User: Which surface of the target does this minibinder cover? The target is a DUF3644 domain-containing protein from Gammaproteobacteria, possibly just one domain of it.

Target: MKSRSRSMLDKSISAMLSAIEIYNKPDFKYREESFSILCINAWELLFKSKVLSLSSNKIASLYAMEYRTLKNGTKSKLARPRRNRAENPMSISMFEAIRIITEEFGSEIEKAIIDNVTALTEIRDNSIHFINDDIMLSIKIQELGSASLQNYANLVKSWHGDILAKYN

Starting binder, 66 residues: MEESLGEFNFEVNSLKFQYKKEVKKVIENDDDDDDDDALKKIKELAKLLFRAVASVFIYYLRSQQQ

Structure prediction before any mutation:
């Protein structure tokens, strides 16, 4: 049975492969928007899989935590997940995962990698760009995408490359 | 095996050089010449570069899923 970290890594890789396939699909409208969504999803899963790996696969490490104010006015010492309006636990953001990896666990992530992912996230979130069929935006997404693939593969190799010998 | 991966890296570097050269031409010719053709050429080079990069990394990424 695969660890939670490895399962999430596999889903991350599948998402990146899907992003590549959808971008290269002939005659596909909205390829840039779809690529951005899947590419960012792959990155988010990669960072969260690393948080799990560093946190001994504790799923709680992926949830935003808070301390409840007790009826006597003091803070509870027991952390609990923050919940959204549907009462579901809120997952940490991708950028909180990056902060945990670098600041809490001391693992490095190159600034260029963070900048690239940030730029892709901003493009995805600013969806008005996809309405205007902007050739310069299309060129920029292709640049960011090419760099993202190289960064992603290098980071997967650095973090999860064969530190274990193949036994089977 | 490793040789075919090296060939893809060479192609990526060649396309990257061509791409940067064409972008530099547009920047240095900061005038109102027919930039539509230059931008289309840059877009096509960016597309070829993306495909070359993807080819290099598809085998690596799939081998990690095992």
């Amino acid at each position: 049975m695969k660890s939670r970290s490895r399962s999430m890594l596999d889903k991350s890789i599948s998402a990146m492969l899907s992003a590549i396939e959808i971008y290269n699909k002939p005659d596909f409208k909205y390829r840039e928007e779809s690529f951005s969504i899947l590419c960012i999803n792959a990155w988010e899963l990669l960072f969260k899989s690393k948080v799990l790996s560093l946190s001994s696969n504790k799923i709680a490490s992926l949830y935003a935590m808070e301390y409840r104010t007790l009826k006597n006015g003091t803070k509870s010492k027991l952390a609990r997940p923050r919940r959204n309006r549907a009462e579901n636990p809120m997952s940490i953001s991708m950028f909180e995962a990056i902060r945990i990896i670098t600041e809490e666990f001391g693992s490095e992530i190159e600034k260029a990698i963070i900048d690239n992912v940030t730029a892709l996230t901003e493009i995805r979130d600013n969806s008005i760009h996809f309405i205007n069929d902007d050739i310069m935006l299309s060129i920029k997404i292709q640049e960011l995408g090419s760099a993202s693939l190289q960064n992603y593969a290098n980071l997967v190799k650095s973090w999860h490359g064969d530190i274990l010998a193949k036994y089977n | 095996m490793e040789e075919s991966l090296g060939e893809f890296n060479f192609e990526v570097n060649s396309l990257k050089f061509q791409y940067k050269k064409e972008v530099k031409k547009v920047i240095e010719n900061d005038d109102d010449d027919d930039d539509d053709d230059a931008l289309k050429k840059i877009k096509e080079l960016a597309k070829l570069l993306f495909r070359a990069v993807a080819s290099v990394f598809i085998y690596y990424l799939r081998s990690q899923q095992q």

Expert: The modelled site is a largely helical surface, formed mainly by target residues 13 to 35 and 135 to 168, that mixes hydrophobic and polar side chains. The starting binder has no reliable placement on it. All structures and binding outcomes here are computed predictions, not experimental measurements.

User: The first candidate changes the binder's second helix: K to N at position 43, F to V at position 57 and Q to L at position 64. None has contacts that can be assigned yet. Would this likely compromise the binder's hold?

Expert: Unlikely; the predicted hold tightens greatly. Binder N43 rests on target I135 and I139 and hydrogen bonds to S138 and Q142. Binder V57 meets target L149 and A153, while L64 meets target I13 and L164. The amide plausibly suits its polar partners and the leucine its oily ones, but no mutation can be credited alone. This candidate becomes the template, the best design so far, on which further mutations are made.

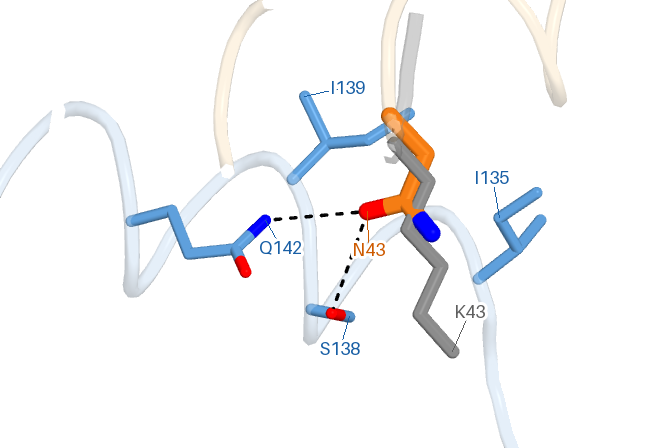
K to N at position 43, with the old side chain gray, the new one orange, and target I135, S138, I139 and Q142 blue. Dashes in these pictures mark polar contacts in a single prediction; the description keeps to bonds found in a majority of the models.

User: Binder Y19, in the first helix, lies against target E143 and hydrogen bonds to it. Is Y to W at position 19 an upgrade or a downgrade?

Expert: A predicted downgrade. Tryptophan still touches E143 but loses the hydrogen bond, suggesting that the tyrosine hydroxyl is useful beside this carboxylate. The template keeps Y19.

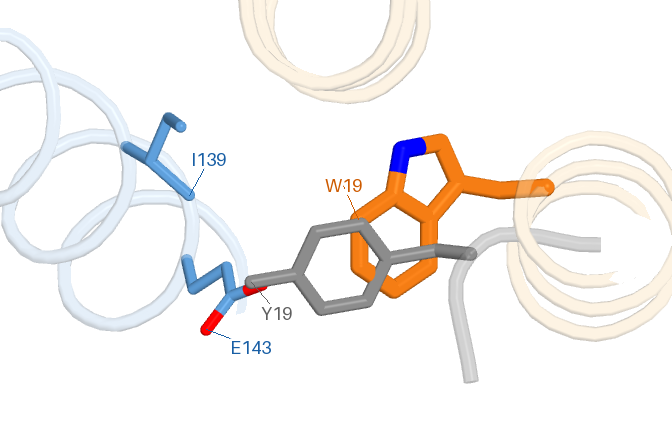
Y to W at position 19, with target I139 and E143.

User: Next come K to E at position 16, Y to T at position 19 and F to L at position 50. Binder K16 hydrogen bonds to target Q150, as Y19 does to E143. F50, in the second helix, sits among target Y23, F35, Q142, G145 and L149. Does binding go up, down or stay flat?

Expert: Down, in the prediction. E16 keeps the bond to Q150, but T19 only grazes E143 and L50 no longer reaches F35. Shortening either aromatic residue could be responsible. The template stands.

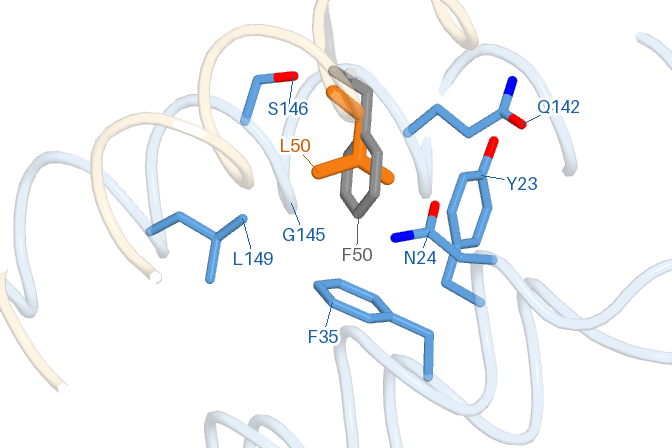
F to L at position 50, with target Y23, F35, Q142, G145 and L149.

User: Binder V57 touches target L149 and A153. Would V to F at position 57 likely weaken the hold?

Expert: Unlikely; the hold is expected to tighten. The ring keeps both partners and also reaches target M16, I20 and Y152, apparently filling a hydrophobic pocket that valine leaves partly empty. The first candidate thus probably improves despite its valine. The new template carries F57 along with N43 and L64.

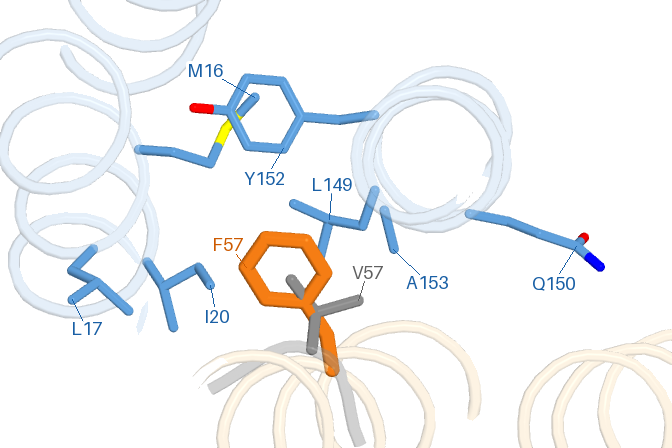
V to F at position 57, with target M16, I20, L149, Y152 and A153.

User: Consider V to I at position 12, E to D at position 28 and L to Q at position 64. In the binder's first helix, V12 touches target Q150 and E28 has no lasting partner; L64 touches target L164. Upgrade or downgrade?

Expert: A large predicted downgrade, so none is kept. Binder I12 and D28 make no stable contact, and Q64 trades the leucine contact for a backbone hydrogen bond to target R6. Losing hydrophobic packing there may matter, though position 12 could contribute too.

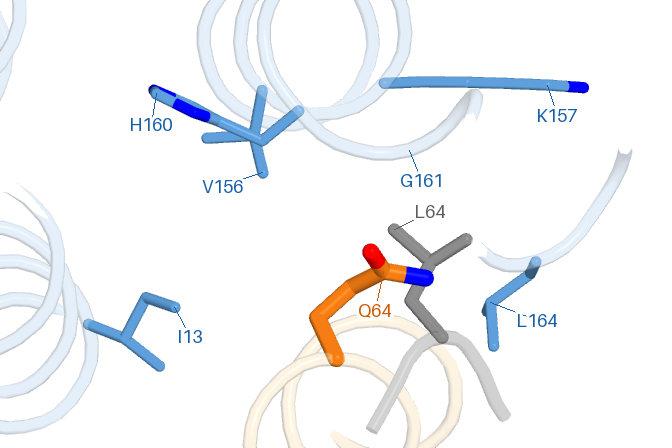
L to Q at position 64, with target I13, V156, K157 and L164.

User: Up, down or flat for Y to E at position 19, replacing the tyrosine bonded to target E143?

Expert: Predicted binding goes down. The mutation puts a negative charge beside E143, so repulsion probably replaces the hydrogen bond and ring contact. Y19 stays.

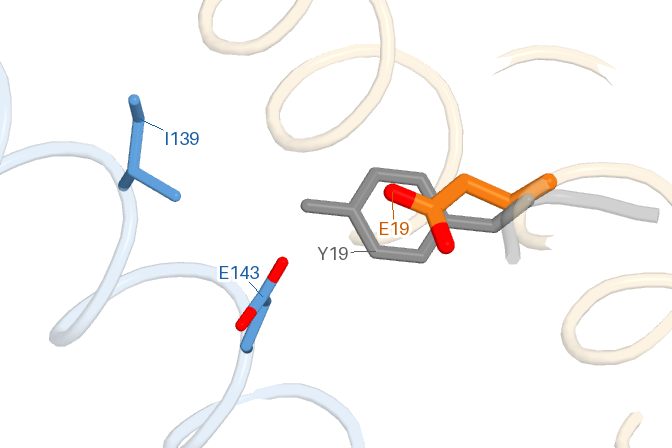
Y to E at position 19, with target I139 and E143.

User: Binder F57 nestles among target M16, I20, L149, Y152 and A153. Would F to W at position 57 likely compromise the hold?

Expert: Yes, severely, according to the prediction. Of those partners, tryptophan retains only A153. Its larger ring system seems unable to enter the pocket, and the template keeps phenylalanine.

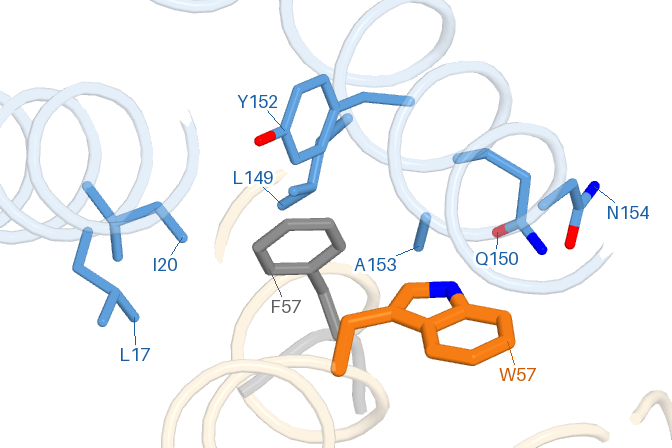
F to W at position 57, with target I20, L149, Y152 and A153.

User: What about F to A at position 50, where the ring contacts target Y23, F35, Q142, G145 and L149? Upgrade or downgrade?

Expert: A major computed downgrade. The binder can no longer be placed reliably, so there are no new contacts to describe. Since only the ring is removed, F50 is probably an anchor, and it stays.

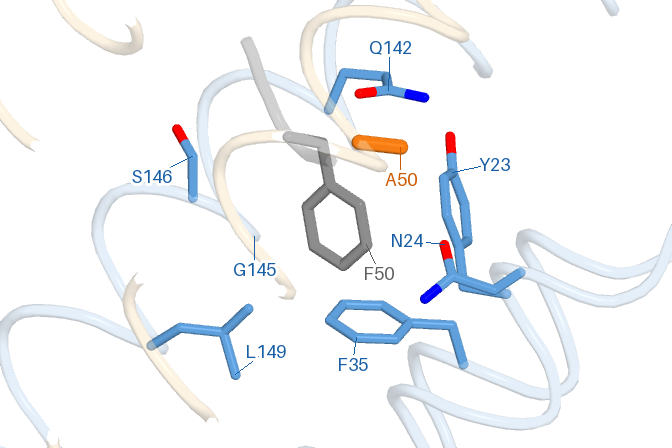
F to A at position 50, with target Y23, F35, Q142, G145 and L149.

User: Take N to V at position 9, V to I at position 12 and I to L at position 42. Binder N9 hydrogen bonds to target Q150 and N154, V12 touches Q150, and I42 touches target I139. Up, down or flat?

Expert: Sharply down in the model, leaving the template unchanged. L42 still meets I139, but V9 and I12 have no lasting contact. Valine cannot supply an amide's hydrogen bonds, which may loosen the first helix, although that mutation is not isolated.

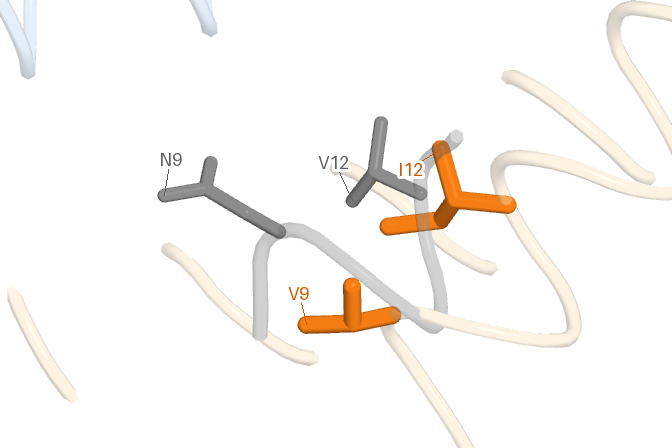
N to V at position 9 and V to I at position 12, with the old binder overlaid on the new pose and no target residue near enough to draw.

User: Now A to Q at position 46, K to D at position 47 and F to Y at position 57. Binder A46 lies against target I139 and Q142, K47 brushes Q142, and F57 occupies its pocket. Is the hold likely to suffer?

Expert: Yes, the predicted loss is large. Q46 contacts target Q142 and E143, and D47 gains a hydrogen bond to target Y23. Y57 touches L149, Q150 and A153 but loses M16, I20 and Y152. Its hydroxyl may be costly to bury, though the blame could be shared. None carries forward.

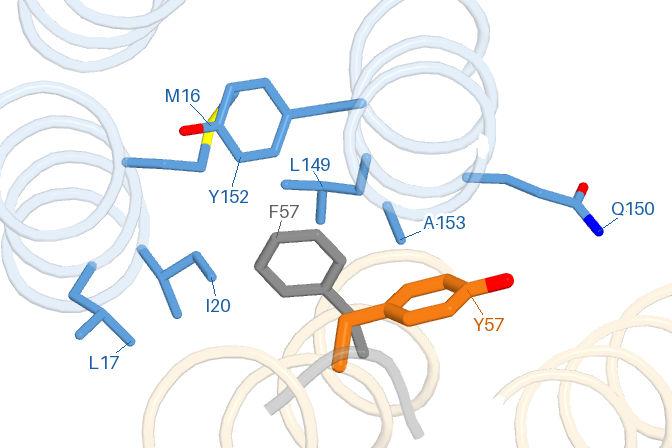
F to Y at position 57, with target M16, I20, L149, Q150, Y152 and A153.

User: Another candidate has N to K at position 13, I to R at position 42 and A to M at position 46. Binder N13 hydrogen bonds to target Q150, while I42 and A46 both rest on target I139. Upgrade or downgrade?

Expert: A steep predicted downgrade, and the template stands. K13 loses Q150, R42 only skims target M136 and I139, and M46 contacts I139, Q142 and E143. Binder Y19 also loses E143. The longer side chains may disturb this closely fitted patch, but their effects cannot be separated.

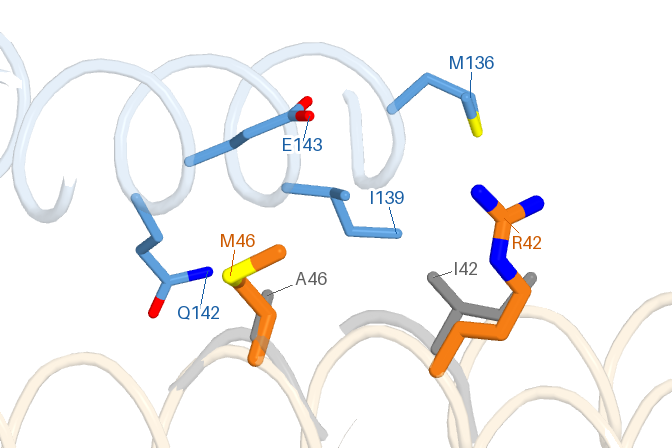
A to M at position 46 and I to R at position 42, with target M136, I139, Q142 and E143.

User: Try N to S at position 9, K to H at position 47 and V to W at position 53. Binder N9 bonds to target Q150 and N154, K47 grazes target Q142, and V53 sits against target S146 and L149. Up, down or flat?

Expert: Far down, by prediction, with no dependable bound arrangement. Tryptophan may be too bulky for the valine's space, but without contacts that remains a guess. The template is unchanged.

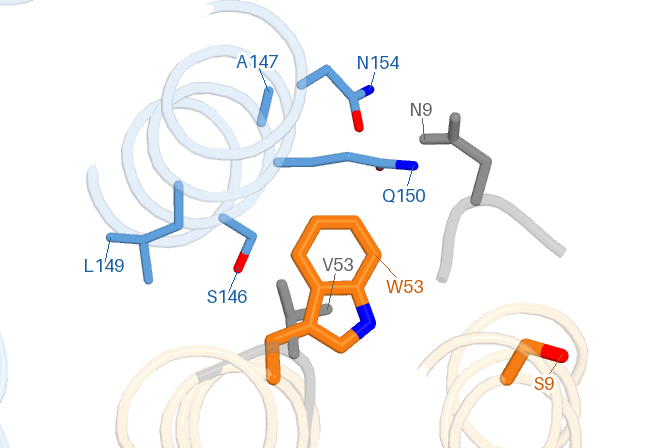
V to W at position 53 and N to S at position 9, with target S146, A147, L149, Q150 and N154.

User: Next are F to L at position 8, K to F at position 40 and I to F at position 42. Binder F8 touches target Q150 and A153, while K40 and I42 touch target I135 and I139 respectively. Would these likely loosen the hold?

Expert: Yes, the modelled hold weakens. L8 has no persistent partner, F40 hardly reaches I135, and F42 keeps I139. Binder F57 also loses target M16 and I20, hinting that the mutations together shift the binder's seating. None is adopted.

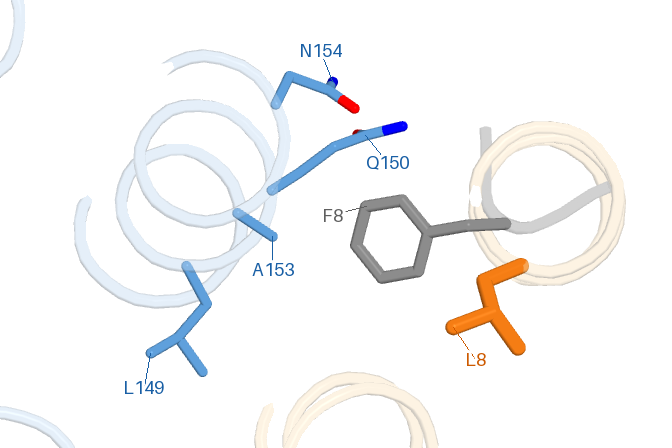
F to L at position 8, with target L149, Q150, A153 and N154.

User: Binder K47 has only slight contact with target Q142. Is K to R at position 47 an upgrade or a downgrade?

Expert: Neither; the prediction is a sideways move. Arginine lies near the similarly charged target R31 without evident cost, perhaps because this position contributes little. The template keeps K47.

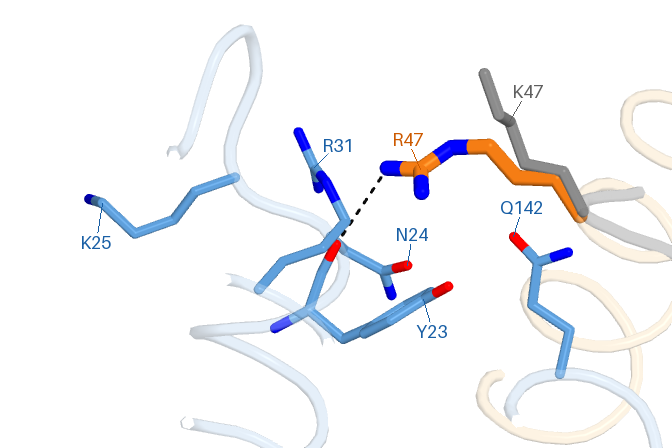
K to R at position 47, with target Y23, R31 and Q142.

User: Consider F to W at position 8, A to R at position 54 and F to Y at position 57. Binder F8 meets target Q150 and A153, A54 meets target I20, and F57 fills the neighboring pocket. Up, down or flat?

Expert: Predicted binding is far down, so the template stays. R54 keeps I20 and adds a hydrogen bond to target N24, but W8 disengages and binder N9 loses its bonds. Y57 again misses M16, I20 and Y152, consistent with a poor fit for tyrosine, though it is never tested alone.

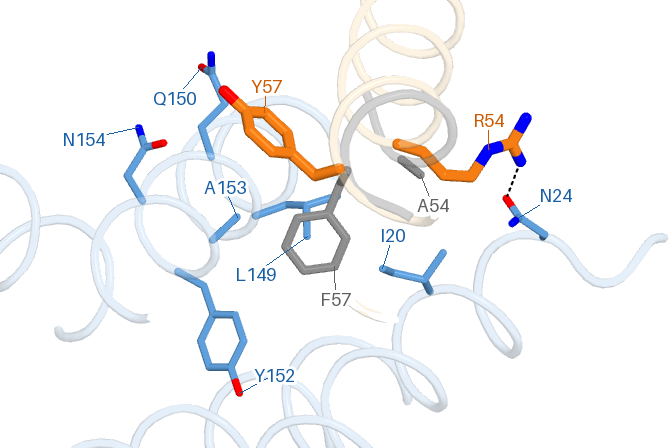
F to Y at position 57 and A to R at position 54, with target I20, N24, L149, Y152 and A153.

User: Binder E3 lies in a loop with no regular target contact. Would E to K at position 3 likely compromise the hold?

Expert: Unlikely; the predicted hold stays about the same. Lysine finds no lasting partner either, which probably explains why reversing the charge matters so little. E3 is retained.

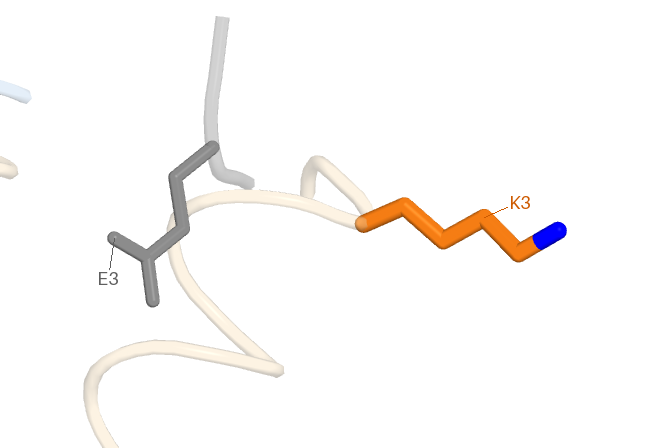
E to K at position 3, with the old binder overlaid on the new pose and no target residue near enough to draw.

User: Which design is best overall?

Expert: The fourth candidate: MEESLGEFNFEVNSLKFQYKKEVKKVIENDDDDDDDDALKKINELAKLLFRAVASVFIYYLRSLQQ

It differs from the start only by K to N at position 43 and Q to L at position 64, since position 57 returns to phenylalanine. Its predicted binding is far better, and its interface is modelled with confidence.

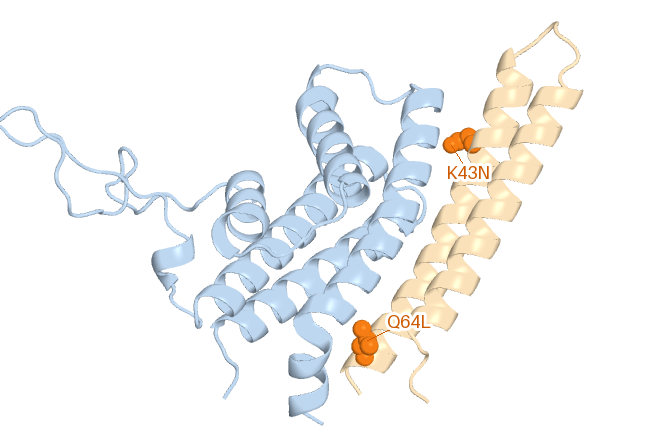
The whole final complex, with the target pale blue, the binder pale orange, and side chains that differ from the start as orange spheres.

User: What does this target want from a binder?

Expert: The predictions favor phenylalanine at binder positions 50 and 57, one against target Y23 and F35, the other reaching target M16, I20 and Y152. They also favor asparagine at 43, bonding to target S138 and Q142, together with leucine at 64 against target L164. Compact hydrophobic residues at 42, 46, 53 and 54 appear to suit the rest of that helix, though this rests on combined mutations.

On the first helix, they favor tyrosine at 19 beside target E143 and, less certainly, F8, N9, V12 and N13 around target Q150. Positions 3 and 47 tolerate the single mutations tried. The predictions argue against removing the ring at 50, going smaller or larger than phenylalanine at 57, and placing a negative charge at 19 beside target E143.